The starting design was a nanobody directed at zebrafish Band 4.1-like protein 4 (epb41l4a). Nothing here was measured: every structure and every effect on binding is a computed prediction.

Target sequence: FYCEVLLLDESKLILTTQQQGIKKSTRGSVVLDYVFSHVNLAETEYFGVRYCDRSHQTFWLDPSKTLAEHKDLIATGPPYTLYFGVKFYAEDPGKLKEEITRYQFFLQVKQDVLQGRLPCAFNISAQLAALAIQSELGDYDPYKHTAGYVSEYRFVPDQKEDLEDSIEQIHKTLLGQVPAEAENNYLAIAKTLEMYGVDLHPVFGEKQAEYFLGLTPVGVVVYKNKTQVGKYFWPRITKVYFKETQFELRVLGRDCNETSFFFDAASKTACKNLWKCCVEHHTFFRMPE

Starting nanobody: ELQLVESGGGLVQAGGSLTVSCAASGFTFSDYAMGWSRQAPGKERELVAMITWEGATYYADTVSGRFTISRDNAKNTLYLQMNSLKPEDTAMYYCAAGDEGTYTIHPEEYDYWGQGTQVTVSG

Folding the sequences together gives this model.
Amino acid sequence: FYCEVLLLDESKLILTTQQQGIKKSTRGSVVLDYVFSHVNLAETEYFGVRYCDRSHQTFWLDPSKTLAEHKDLIATGPPYTLYFGVKFYAEDPGKLKEEITRYQFFLQVKQDVLQGRLPCAFNISAQLAALAIQSELGDYDPYKHTAGYVSEYRFVPDQKEDLEDSIEQIHKTLLGQVPAEAENNYLAIAKTLEMYGVDLHPVFGEKQAEYFLGLTPVGVVVYKNKTQVGKYFWPRITKVYFKETQFELRVLGRDCNETSFFFDAASKTACKNLWKCCVEHHTFFRMPE
Amino acid sequence: ELQLVESGGGLVQAGGSLTVSCAASGFTFSDYAMGWSRQAPGKERELVAMITWEGATYYADTVSGRFTISRDNAKNTLYLQMNSLKPEDTAMYYCAAGDEGTYTIHPEEYDYWGQGTQVTVSG
């Protein structure tokens, strides 16, 4: 067995039979524990490890199953590639107990912005990028940070010169912020963005109308044409069911009546994955703090 | 044929602990969502806890933090560990099973039920 776990700092953790004793009979929890120990996490409940199948669908490694039971993972290797990341986005990352946990959230959200999963307007992009530079480089220093220094870093998908100029100007105003403070300020801004912590799943409604279901820290959001058309908080969800490609979400309304919403996934595999992710979110975000 | 048999009920003092279990046979246990419900005298049956075949759990607010549902797929057995028991936990406890896609707070939506085991919390 040979796998690479890609971490959020762009480093790799190599896990093998010879060095860690990891076999196909090993449970996913053992792999997760190696990763969690490597990054020094105690608040592990927010995090997981993902893999992609040959059809480019992503799945979370199930800690209770053996690696052999992850058929779609096993079909891709050896070697295997796994991705460490935030599975459940804390609604307020500032309340996370340990700085290392907030640091990992910062790395994840920075990646979300860079990859376009967390869209933000120009002024917000500049603020976030300046905080990321403050964390990475420290205070602006005109002897170190010569003209165009921002262009050596990527913060957003389409980073142009006018944005880079704005980033530099904001960086100059952050004098004295230590890395942990800048990272916390990054998260404080990012958590307010609409797509923060949203796990999107494509689905179809009646007459094959295209929708997305967003699994979020507060509930399930239904999107059509990038517009929110429904929002159902986790405590109001009374049933999550799937059979074949049909997904059912039942919600309790303010009138104490329950209404079921039905969607179709593109495949049985996608439907089961949507169902599993939705149930896992409901379980996590329904639990008392 | 599908069978669910609960055991482990009994009399326990308030603040005590008790584990009830459910032996399942006649089906592929690992493919089913499983749950515990309870019915106190004169009351409607309520969901206590459920666990999906993927291992995700749900707890009613009245037992959250005190009860733990678990399953052992190798032994075809469902468990409910009950801690910090209160007199209001006194009820007949039922094991239930639903198809693999089942995740619902309504106990009547489970397809199969056991006969129940009585738990009585005194004092």

The nanobody gripped the target mainly with two loops. CDR3 lay along a target strand, where binder G101, Y103 and I105 made backbone hydrogen bonds with target F242, V240 and T238, respectively. CDR2 covered a helical surface. There, binder T52 and W53 rested against target W275, binder E54 formed salt bridges with target K65 and K276, and binder Y58 lay against target H282 and R286.

Each round made one or more swaps in the template, meaning the best binder so far.

Round 1 tried A56V, and predicted binding was unaffected. In CDR2, A56 had only grazed target V279 and T283. The larger valine sat against V279, while binder Y103 gained contact with target T283 and binder W53 lost its packing on target W275. The extra hydrophobic contact brought no net benefit, so the starting design remained the template.

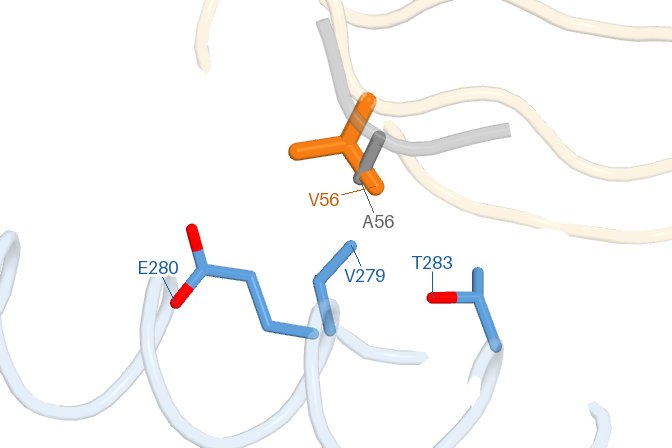
A56V beside target V279, E280 and T283, with the old side chain gray, the new one orange and target residues blue. Only one of the repeated predictions is pictured each time, with dashes for its possible hydrogen bonds; the text follows the consensus of the predictions, so the two can differ.

Round 2 introduced G55R+A56S+I105M, and the complex was predicted to form far more readily. Position 55 in CDR2 had no lasting target contact as either glycine or arginine. S56 brushed target E280 as well as V279 and T283. In CDR3, M105 gave up isoleucine's backbone hydrogen bond and packing with target T238, while binder Y103 gained a hydrogen bond to target T283. These contacts hardly explain so large a gain, and no single swap can be credited. All three entered the template.

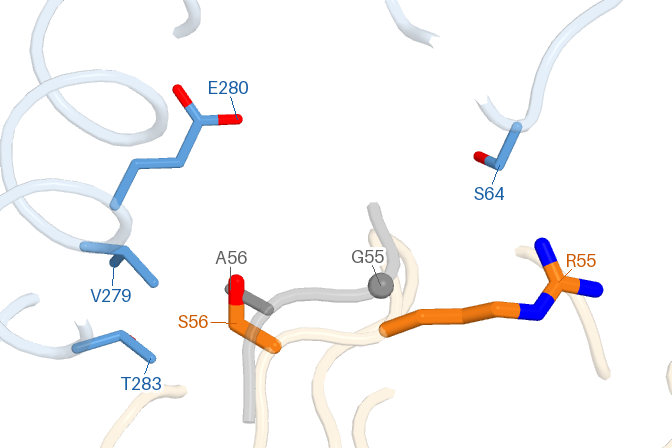
A56S and G55R with target S64, V279, E280 and T283.

Round 3 made Y58D+T102W, a variant expected to bind far more weakly than the template. Y58 had lain against target H282 and R286, and T102 in CDR3 had lightly touched target V240, Y241 and W275. The variant could not be placed on the target reliably, so its contacts are unknown. Aspartate may have removed useful aromatic packing, or tryptophan may have crowded the neighboring backbone pairing. Neither swap was kept.

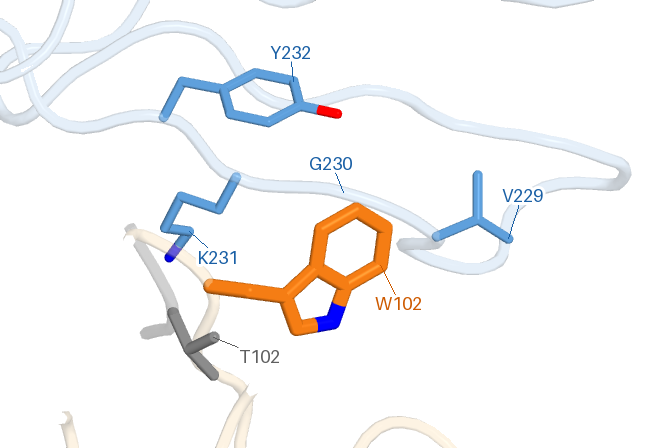
T102W with target V229, G230, K231 and Y232, the old binder laid onto the new pose.

With W53T+S56A+M105I in round 4, predicted binding plainly improved. Positions 56 and 105 returned to their starting residues, restoring the backbone bond to target T238, while binder Y103 lost its hydrogen bond to target T283. W53 had leaned on target K272 and W275, whereas threonine only skimmed W275. Its neighbor E54 now formed a salt bridge with target K272 and settled against W275, suggesting that a smaller residue at 53 let the glutamate reach further into this lysine-rich patch. The template became the starting design with W53T+G55R.

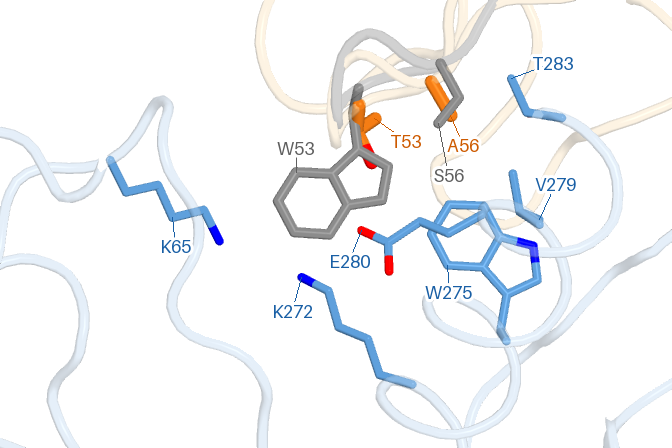
W53T and S56A with target K65, K272, W275, V279, E280 and T283.

When the binder underwent T53S+I105M in round 5, the modelled complex formed about as readily as before. Serine skimmed target W275 just as threonine had, and methionine again loosened the hold on target T238. Binder E54 gained packing against target K272, and binder Y103 regained its hydrogen bond to target T283. Gains and losses may have balanced, and the template stood.

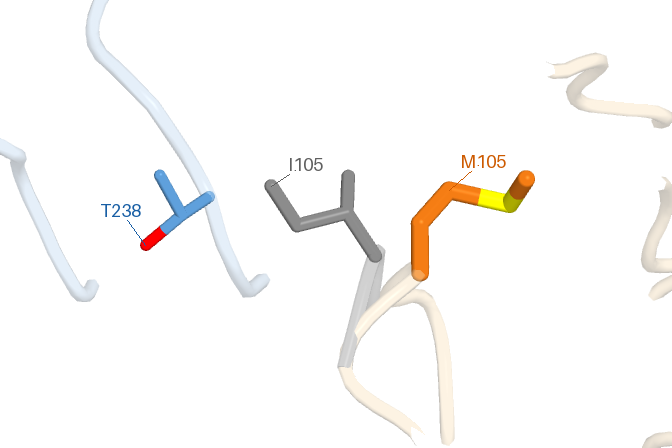
I105M beside target T238.

Round 6 produced T53S+A56V+E108D, which was expected to bind about as tightly as the template. S53 kept a light touch on target W275, V56 pressed against target V279, E280 and T283, and position 108 in CDR3 had no steady partner before or after. Binder E54 also met target K272, and the binder's framework S64 reached target M287 and E289. A broader interface did not mean better predicted binding, and the swaps were dropped.

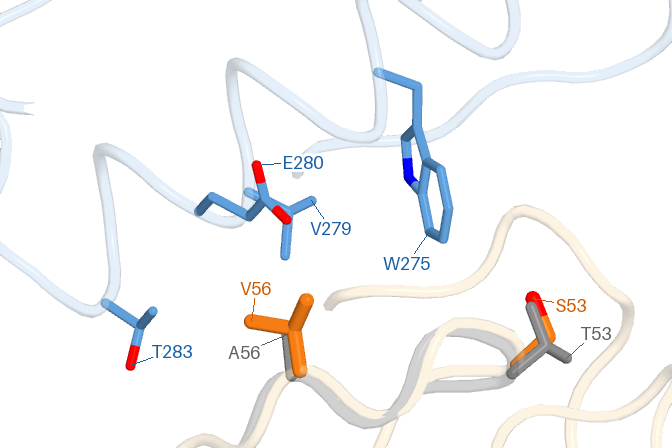
A56V and T53S with target W275, V279, E280 and T283.

In round 7, A56S+S64E+A96V left computed binding essentially unaffected. S56 added a faint contact with target E280. Binder position 64, previously free of the target, now lay against target M287, and binder E54 again packed against target K272. Position 96, at the base of CDR3, stayed out of the interface. The added contacts seemed to count for little, so the template was retained.

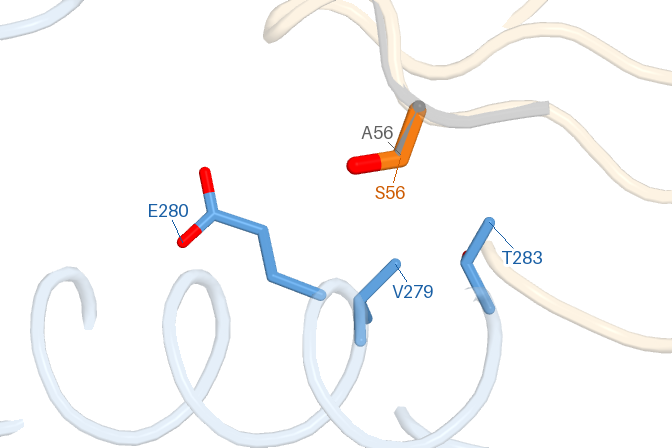
A56S near target V279, E280 and T283.

Round 8 applied A56S alone, and the complex was predicted to form about as readily. Serine grazed target V279, E280 and T283, where alanine had grazed only V279 and T283. Its hydroxyl found no steady hydrogen bond with the target, which may explain the indifference. The swap was not adopted.

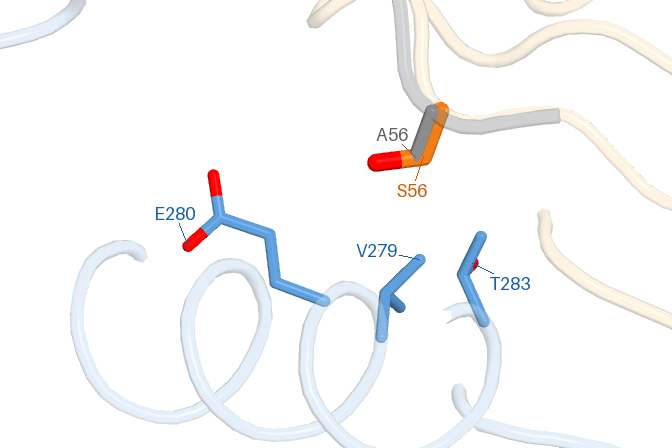
The single swap A56S with target V279, E280 and T283.

Round 9 combined T53S+A56S+I105M, and this variant was expected to bind slightly more tightly. Both serines touched the helical surface only lightly, and M105 lost the backbone bond and packing with target T238. Binder E54 gained packing on target K272, and binder Y103 hydrogen-bonded to target T283. The same changes had appeared without benefit in rounds 5 and 8, so the contacts do not explain the edge, though small effects may have added up. The variant became the template.

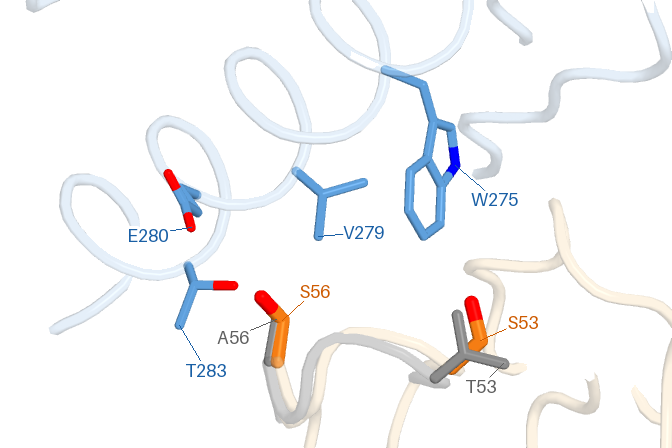
A56S and T53S with target W275, V279, E280 and T283.

With T52W in round 10, predicted binding suffered greatly. Both threonine and tryptophan at this CDR2 position lay against target W275, but the surrounding contacts shifted. Binder E54 lost its packing on target W275 and K276, although it also moved away from the like-charged target D62. Binder R55, S56 and Y58 found new contacts with target E69, D62 and T283, respectively. The bulky ring probably pushed the loop out of a better seat, and the template kept T52.

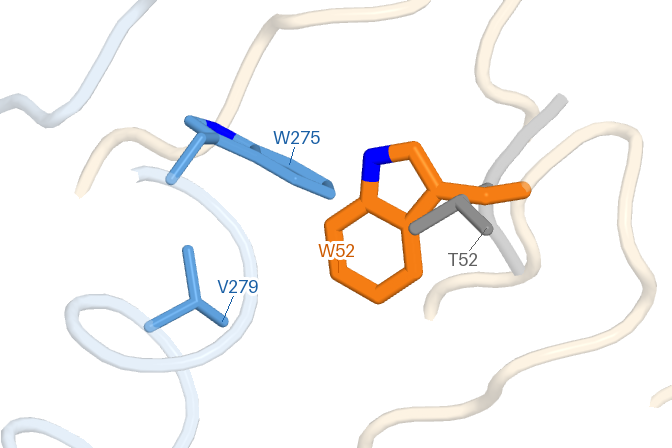
T52W with target W275 and V279, the old binder laid onto the new pose.

After S64E+A96V+M105I in round 11, the modelled complex formed about as readily as the template's. Binder E64 reached target M287, V96 made no steady target contact, and I105 recovered the backbone bond and packing with target T238. The backbone of binder Y59 also bonded to target R286. In exchange, binder Y58 lost its packing on target H282 and binder Y103 its bond to target T283. The trade appeared even, and nothing was carried forward.

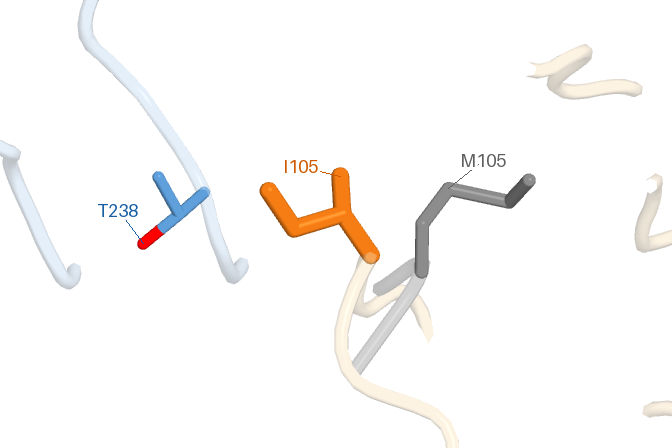
M105I beside target T238.

Round 12 gave S56A+E108D, expected to hold the target about as tightly as the template did. Alanine lost the faint contact with target E280, position 108 remained unengaged, and binder Y58 gained a hydrogen bond to target R286. That bond brought no evident advantage, and the template stayed.

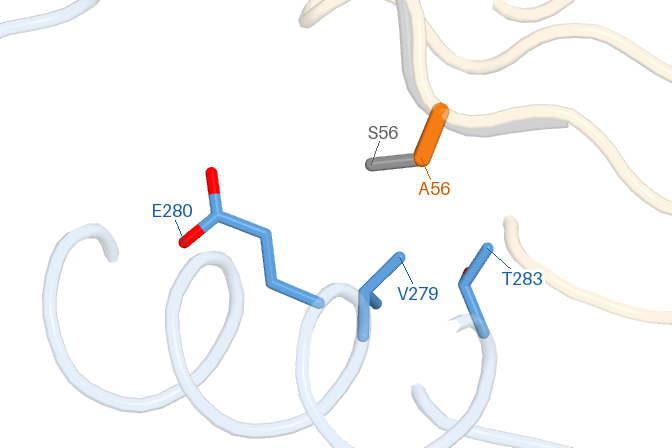
S56A near target V279, E280 and T283.

Round 13 tested E108D by itself, and predicted binding was unaffected. The swap shortened the side chain while preserving its negative charge, and neither form held on to the target. There was probably little to gain or lose, and E108 remained.

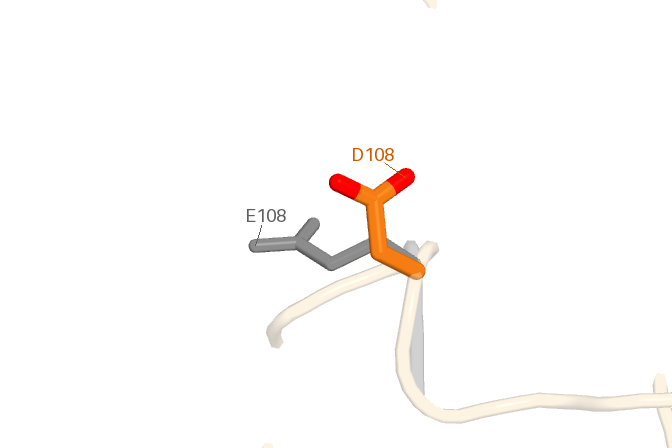
E108D, with no target residue close enough to be drawn.

When the binder underwent S56A+S64E+E108D in round 14, the complex was computed to form about as readily as before. A56 no longer brushed target E280, and D108 found no partner. Binder E64 lay against target M287 and formed a salt bridge with target R286. Salt bridges often repay little more than the cost of stripping water from their charges, which may have applied here. The template was unchanged.

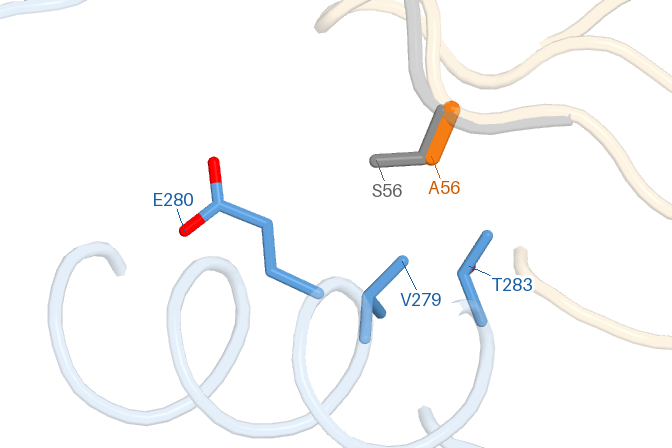
S56A with target V279, E280 and T283.

The best design overall came from round 9. It carried W53S+G55R+A56S+I105M relative to the start and was predicted to bind far better, with a confidently modelled interface.

Final nanobody: ELQLVESGGGLVQAGGSLTVSCAASGFTFSDYAMGWSRQAPGKERELVAMITSERSTYYADTVSGRFTISRDNAKNTLYLQMNSLKPEDTAMYYCAAGDEGTYTMHPEEYDYWGQGTQVTVSG

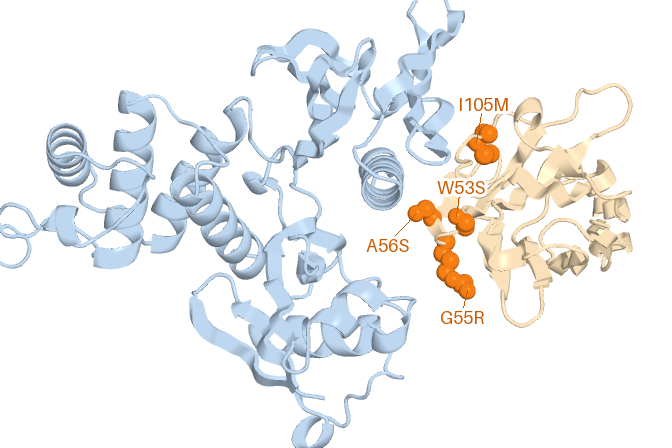
The whole final complex, with the target pale blue, the binder pale orange and the side chains that differ from the start as orange spheres.

For this target, the predictions favored a CDR3 that pairs with the strand through the backbones of G101 and Y103, with the tyrosine side chain reaching target V279, H282 and T283. Polar binder residues supported it: D99 at target Y241, E100 at K272, H106 at E258, and E109 at K239 and R250. In CDR2, the interface rested on an acidic E54 among target K65, K272 and K276, and an aromatic Y58 against target H282 and R286. These roles are inferred from contacts, since none of these residues was swapped alone.

The predictions also favored compact side chains at binder positions 52 and 53, beside target W275. The final design differed from the round 2 template only by W53S and came out ahead of it. R55, S56 and M105 belonged to the favored combination without proven individual benefit, while extra contacts from binder positions 56 and 64 brought no clear gain. The changes to avoid were tryptophan at 52 and the pairing of aspartate at 58 with tryptophan at 102.